The target is DNA replication inhibitor plutonium from Drosophila melanogaster.

Target sequence: MGEINALSCVGQDDVVSLRIVCTMARDGKQHNLEDVDMYGNTALLKACYLGRFECARTLLEFGANIFAMNYFGQNALTLATYAGHLTLVKELLRRRSYKDFNLSSMIPALCVATLQKHSALVAYFTQLDSRGVQETQTVHGLGVAELRGMIKAAGRLDKRNVRSPPTFISNRLR

Starting nanobody, numbered sequentially along its chain: EVQLLESGGGEVQPGGSLRLSCAASGFAFSIYVMSWYRQAPGKQREWVSTIFPRGKTLYAESVKGRFTISRDNAKNTLYLQMSSLRAEDTAVYYCAKLLSIFDMDIRNPDNYYWGQGTLVTVKP

Predicted complex (target, then binder):
């Protein structure tokens, strides 16, 4: 049986083992839910990126830092939005406001949803903040169209499947 | 248009120091992951160091403790302070901008926009 921690449980979508890990961390016996991978992702952030809804909910139940931010400046809302996980986005926003998440991220979640063409998420965020759709400078003085143009000019859009999340490699247990 | 202009390369004796600079323009420098890569003659490009938008730094094992990556977001400039230089550090050093501000693999050279390079030569 290999070594188990919160990050590995999330990588395997192993909610049962994750609950055991979370219990041990809560009790102060072993494990730390805020341990990070080489990209600065906590188990919660990894779960949001991978769409591991039950893992994310379990981590939040046991007090994982909902405002954790990786080395890229992405938080749980940004990552769940990038991956297109509407149900997980709703779960995060039941617990903390859209504005609170945007204070802790480099790019607002609406911009992420727009750039990734997640129309359901765009619609959902627009209902929460109708003024956000009207703002043209939403990320460090850059609008969504400018950000999209900069990505396309770099030539990576054609080589990457922007409709599919990149492979997450933070769990290097292999 | 994205531009990355490296400078500060040159010839140095073993044990010496150099500071490389990379002037960046045409993009929101402060929100992008920036890296240094190097390429010795006849070899593939090798990852050297990365600095994240929030200031976290990572180093290849071969340069850890000798090289320091830094950035000045007000000046849109990336730096590499190299010390205790060795002959095996001889290479063209490239400033590199990660193409996406999202979760790209930072050690994959195909995920970067490249500068022209600056040559560092460490004499035998």
């Amino acid at each position: 049986m290999g070594e188990i921690n919160a990050l590995s449980c999330v990588g395997q979508d192993d909610v049962v083992s994750l609950r055991i890990v979370c219990t041990m961390a809560r009790d102060g016996k072993q494990h730390n839910l805020e341990d990070v991978d080489m990209y600065g992702n906590t188990a919660l952030l990894k779960a949001c990126y991978l769409g591991r809804f039950e893992c994310a909910r379990t981590l939040l139940e046991f007090g994982a830092n909902i405002f954790a931010m990786n080395y890229f400046g992405q938080n749980a809302l940004t990552l769940a939005t990038y991956a297109g996980h509407l149900t997980l986005v709703k779960e995060l926003l039941r617990r903390r406001s859209y504005k609170d998440f945007n204070l802790s991220s480099m790019i607002p979640a609406l911009c992420v949803a727009t750039l990734q063409k997640h129309s359901a998420l765009v619609a959902y965020f627009t209902q929460l903040d109708s003024r956000g759709v009207q703002e043209t400078q939403t990320v460090h003085g850059l609008g969504v169209a400018e950000l999209r143009g900069m990505i396309k000019a770099a030539g990576r859009l054609d080589k990457r499947n922007v409709r599919s999340p990149p492979t997450f490699i933070s769990n290097r247990l292999r | 248009e994205v531009q990355l202009l490296e400078s500060g390369g040159g010839e140095v004796q073993p044990g010496g120091s150099l500071r490389l600079s990379c002037a960046a323009s045409g993009f929101a420098f402060s929100i992008y992951v920036m890296s240094w890569y190097r390429q010795a003659p006849g070899k593939q490009r090798e990852w050297v160091s990365t600095i994240f938008p929030r200031g976290k730094t990572l180093y290849a094992e071969s340069v850890k403790g000798r090289f320091t990556i830094s950035r000045d977001n007000a000046k849109n400039t990336l730096y590499l302070q190299m010390s205790s230089l060795r002959a095996e550090d001889t290479a063209v050093y490239y400033c590199a901008k990660l193409l996406s501000i999202f979760d790209m693999d930072i050690r994959n050279p195909d995920n970067y926009y490249w500068g022209q390079g600056t040559l560092v030569t460490v004499k035998p």

All structures and outcomes here are computed predictions, not laboratory measurements.

What happens with glutamine in place of Ser100, threonine in place of Ile106 and phenylalanine in place of Arg107? In the binder's CDR3 loop, Ser100 has no lasting contact, Ile106 rests against target Tyr39 and Phe72, and Arg107 grazes target Met38.

Result: Predicted binding is far stronger, and this design becomes the baseline for further replacements. Gln100 brushes target Tyr82 and Gln116, Thr106 keeps Tyr39, and Phe107 settles against Met38. A nonpolar ring plausibly suits methionine better than a charge does, but the three replacements share the credit.

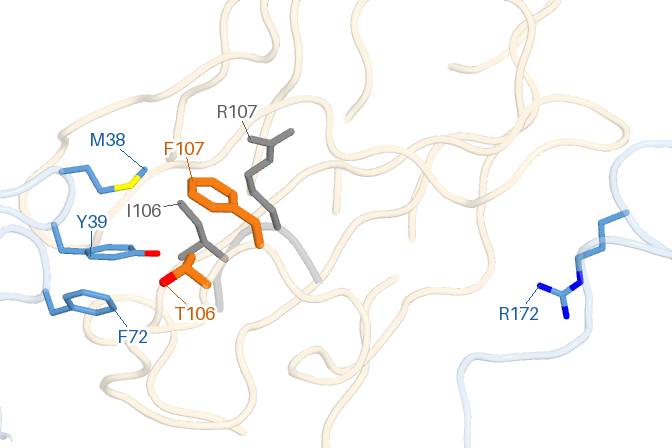
Phenylalanine in place of Arg107 and threonine in place of Ile106, with old side chains gray, new ones orange, and target Met38, Tyr39 and Phe72 blue. Dashes in these pictures mark polar contacts in a single prediction; some don't hold up in repeat predictions, and the text doesn't count them.

How does valine in place of Thr106 fare, where the threonine lies against target Tyr39?

Result: The variant is predicted to bind more weakly, so the baseline stays. Valine still meets Tyr39, but the binder shifts and its Pro53 leaves target Phe72 and Met106. Since valine and threonine are similar in shape, the hydroxyl may help position the loop.

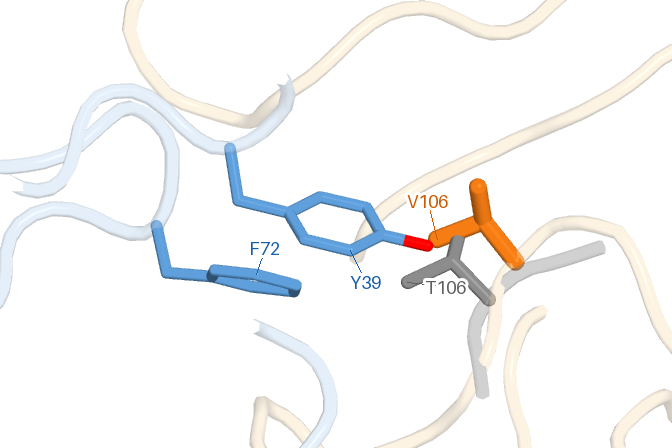
Valine in place of Thr106 near target Tyr39 and Phe72, with the old binder overlaid on the new pose.

What about glycine in place of Pro53 and isoleucine in place of Phe102? Pro53, in CDR2, touches target Phe72 and Met106. Phe102 sits among target Tyr49, Phe72, Leu79 and Tyr82, its backbone hydrogen-bonded to Tyr82.

Result: Predicted affinity is lower, and both are dropped. Ile102 keeps the hydrogen bond and most neighbours, trading Tyr49 for target Gln74. Either the lost aromatic ring or glycine's flexibility could be responsible.

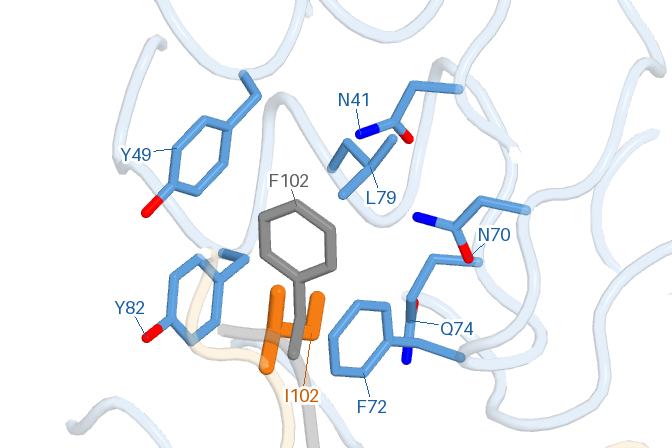
Isoleucine in place of Phe102, with target Tyr49, Phe72, Gln74, Leu79 and Tyr82.

What follows from asparagine in place of Ser30, histidine in place of Arg54 and tyrosine in place of Lys56? Ser30, in CDR1, hydrogen-bonds to target His140. In CDR2, Arg54 hydrogen-bonds to the target backbone at Met69, Asn70 and Tyr71, while Lys56 leans on Tyr71.

Result: Predicted binding is much weaker, and none is kept. Asn30 touches His140 without a hydrogen bond, His54 retains only the backbone-to-backbone bond with Tyr71, and Tyr56 still meets Tyr71. Lost bonds or awkwardly fitting rings may contribute.

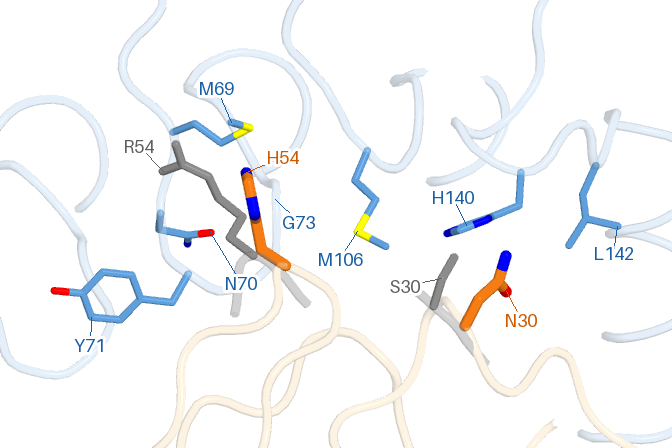
Histidine in place of Arg54 and asparagine in place of Ser30, with target Met69, Asn70, Tyr71 and His140.

How does the binder respond to lysine in place of Phe27, histidine in place of Val33 and tryptophan in place of Phe107? In CDR1, Phe27 skims target Met150 and Val33 contacts target Phe72, while Phe107 covers target Met38.

Result: Predicted affinity is far lower, so the baseline holds. The binder docks differently, with Lys27 on target Leu142, His33 on Phe72 and Trp107 on target Pro165. Added polarity or bulk at nonpolar contacts may have unsettled the earlier fit.

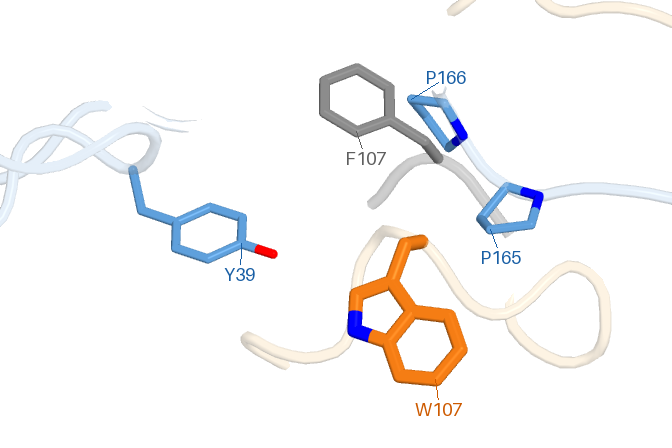
Tryptophan in place of Phe107, with target Tyr39, Pro165 and Pro166 and the old binder overlaid on the new pose.

What comes of leucine in place of Gly26, isoleucine in place of Val33 and leucine in place of Lys56? Gly26, in CDR1, has no regular partner, while Val33 and Lys56 touch target Phe72 and Tyr71 respectively.

Result: This design is predicted to bind far more weakly and is discarded. It finds no reliable placement, so contacts cannot explain why. This trial and the previous one both enlarge Val33, hinting at limited room there without isolating it.

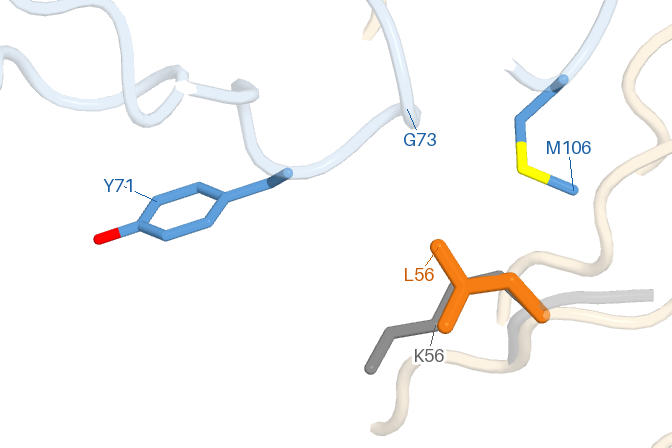
Leucine in place of Lys56, with target Tyr71, Gly73 and Met106 and the old binder overlaid on the new pose.

What does methionine in place of Phe27 do, where the ring lightly touches target Met150?

Result: Predicted binding is about the same, and Phe27 stays. Met27 makes no lasting contact, suggesting that this ring contributes little to the interface.

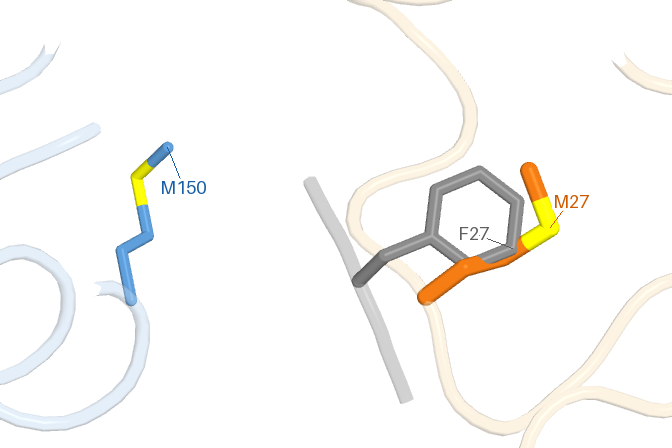
Methionine in place of Phe27, with target Met150.

How does tyrosine in place of Arg54 fare, given arginine's hydrogen bonds to the target backbone from Met69 to Tyr71?

Result: Predicted binding is weaker, leaving the baseline unchanged. Tyr54 lies against target Met69, Gly73 and Met106 but makes none of those bonds. A rigid ring may fit poorly along this target loop.

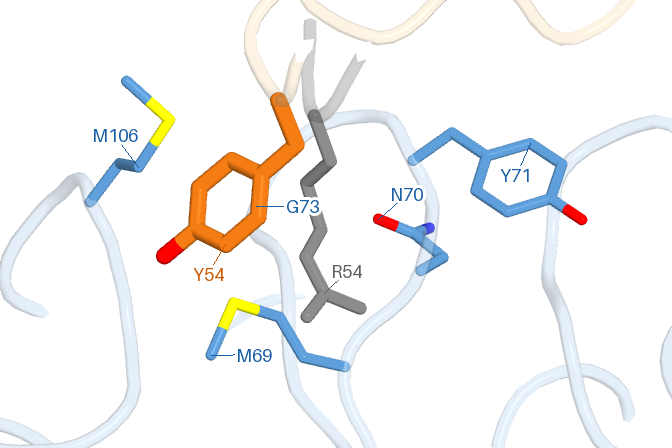
Tyrosine in place of Arg54, with target Met69, Tyr71, Gly73 and Met106.

What about tyrosine in place of Phe27 and tryptophan in place of Ile101? Phe27 grazes target Met150, and Ile101, in CDR3, meets Tyr82, Val112 and Leu115 on the target's helices.

Result: Predicted affinity is essentially unchanged, and neither is adopted. Tyr27 only brushes target Met150 and Ala154. Trp101 adds target Gln74, Ile107 and Gln116 to the old contacts, so this patch seems to accept bulk without rewarding it.

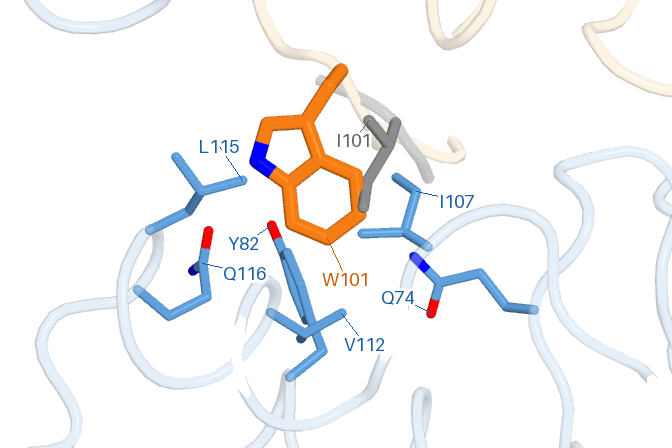
Tryptophan in place of Ile101, with target Tyr82, Ile107, Val112 and Leu115.

What happens with threonine in place of Arg54 and leucine in place of Ile101? Arg54 runs along target Met69, Tyr71 and Gly73, and Ile101 rests on target Tyr82, Val112 and Leu115.

Result: The design is predicted to bind slightly more tightly and becomes the baseline. Thr54 loses the bonds to target Met69 and Asn70, but keeps the backbone pairing with Tyr71, adds a side-chain bond to that backbone and touches target Met106. Leu101 additionally reaches target Ile107. Either could be improving the fit.

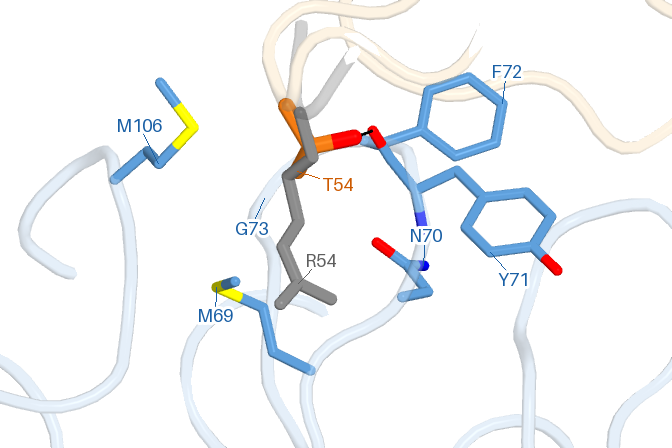
Threonine in place of Arg54, with target Met69, Asn70, Tyr71 and Met106.

What follows from leucine in place of Ser30, tryptophan in place of Phe102 and threonine in place of Tyr113? Ser30 touches target His140, Phe102 nestles among target Tyr49, Phe72, Leu79 and Tyr82, and Tyr113, in CDR3, meets target Val162.

Result: Predicted affinity is lower, and all three are dropped. Leu30 moves to target Leu142, and Thr113 skims target Asp158. Trp102 keeps Tyr82 but swaps its other partners for Gln74, Ile107 and Val112, so it may be too large for phenylalanine's pocket.

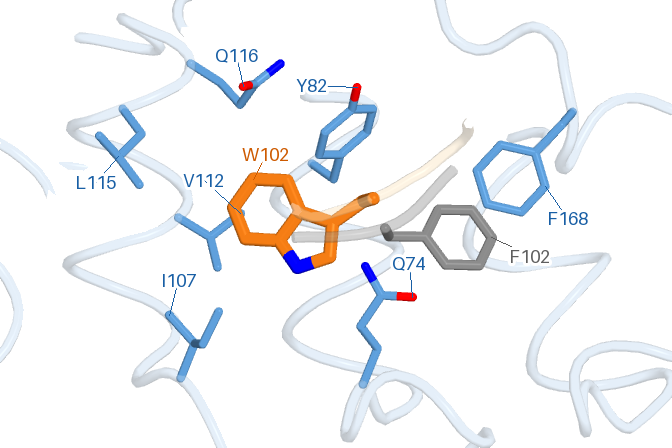
Tryptophan in place of Phe102, with target Gln74, Tyr82, Ile107 and Val112.

How do valine in place of Leu101 and glycine in place of Phe102 fare? Both existing residues touch target Tyr82, with Leu101 extending to Ile107, Val112 and Leu115, and Phe102 to Tyr49, Phe72 and Leu79.

Result: Predicted binding is far weaker, and the baseline stands. The binder sits differently, with Val101 on target Ile151 and Gly102 making only glancing contacts. Removing so much nonpolar surface probably costs CDR3 its anchor.

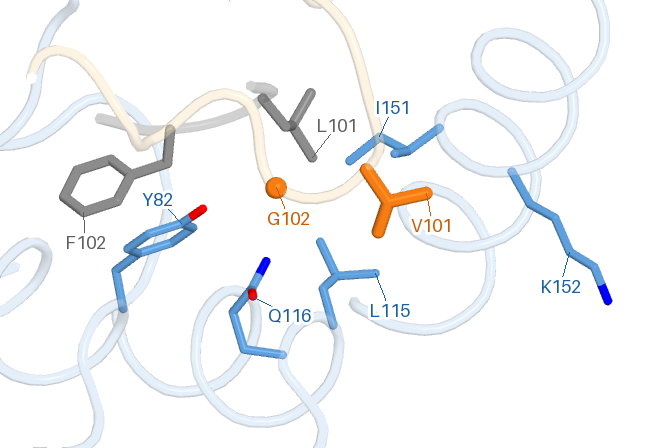
Glycine in place of Phe102 and valine in place of Leu101, with target Tyr82, Gln116 and Ile151 and the old binder overlaid on the new pose.

What comes of arginine in place of Thr54 and glycine in place of Leu99? Thr54 bonds to target Tyr71 and touches Met106, while Leu99, in CDR3, has no regular partner.

Result: Predicted affinity is about level, and neither is retained. In a different docking arrangement, Arg54 grazes target Leu142, Glu146 and Met150, and Gly99 remains unengaged. These contacts do not explain the outcome.

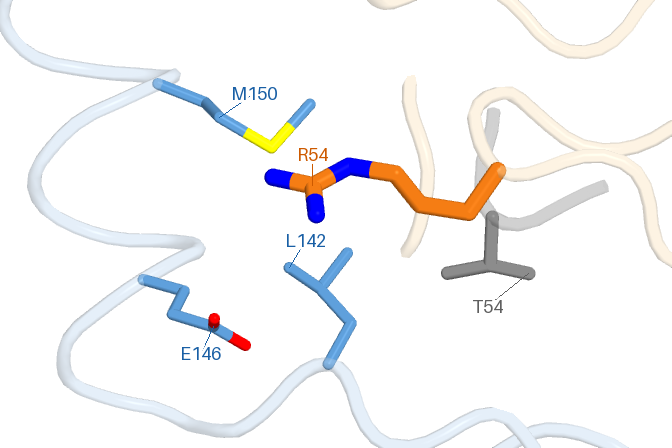
Arginine in place of Thr54, with target Leu142, Glu146 and Met150 and the old binder overlaid on the new pose.

What does valine in place of Thr54 do? Threonine lies against target Tyr71 and Met106, bonding to the Tyr71 backbone through both its hydroxyl and its own backbone.

Result: Predicted binding is stronger, and Val54 joins the baseline. The side-chain hydrogen bond goes, while the backbone pairing and both packing partners remain. A methyl group probably suits these largely nonpolar neighbours better than a hydroxyl, which must shed water to bind.

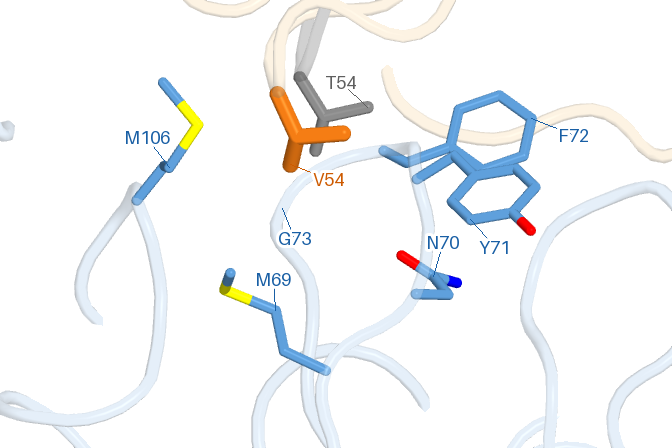
Valine in place of Thr54, with target Tyr71, Phe72 and Met106.

How does glutamine in place of Asp110 fare, at a CDR3 position with no persistent target contact?

Result: The variant is predicted to bind slightly more weakly, so Asp110 stays. Gln110 also finds no partner, but the binder shifts and its Val54 loses target Met106. Any effect is presumably indirect, through charge or loop shape.

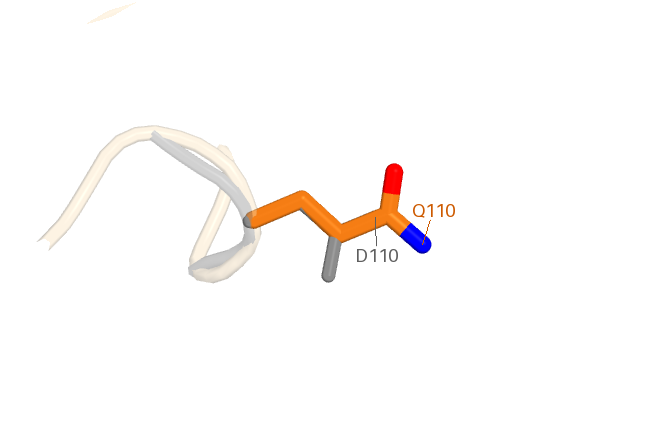
Glutamine in place of Asp110, with the old binder overlaid on the new pose and no target residue near enough to draw.

The best design carries Val54, Gln100, Leu101, Thr106 and Phe107. It is predicted to bind far more tightly than the starting nanobody, through a confidently modelled interface.

Final sequence: EVQLLESGGGEVQPGGSLRLSCAASGFAFSIYVMSWYRQAPGKQREWVSTIFPVGKTLYAESVKGRFTISRDNAKNTLYLQMSSLRAEDTAVYYCAKLLQLFDMDTFNPDNYYWGQGTLVTVKP

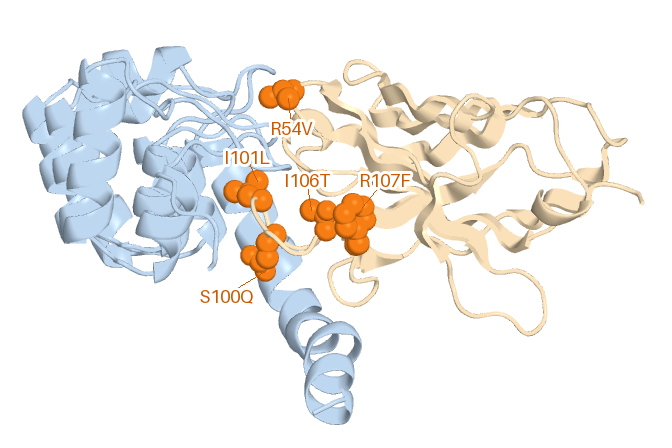
The final complex, with the target pale blue, the binder pale orange and side chains that differ from the start as orange spheres.

The predictions favor a binder anchored by nonpolar CDR3 side chains: phenylalanine at 102 among target Tyr49, Phe72, Leu79 and Tyr82, and leucine or a comparable residue at 101 against target Tyr82, Val112 and Leu115. Threonine is preferred to valine at 106, where it hydrogen-bonds to target Tyr39 in the final model. Binder Phe107 covers target Met38 and Gln100 bonds to Tyr82, though neither is tested alone.

In CDR2, they favor compact, nonpolar valine at 54, touching target Met106 and pairing backbones with Tyr71. Around it, binder Val33, Phe52, Pro53 and Lys56 hold target Tyr71 and Phe72, while polar Ser30 and framework Asn73 bond to target His140.

The predictions argue against rings at binder position 54. Less certainly, since the evidence comes from combined replacements, they also argue against shrinking or enlarging Phe102, enlarging Val33 or Phe107, and loosening Pro53 to glycine.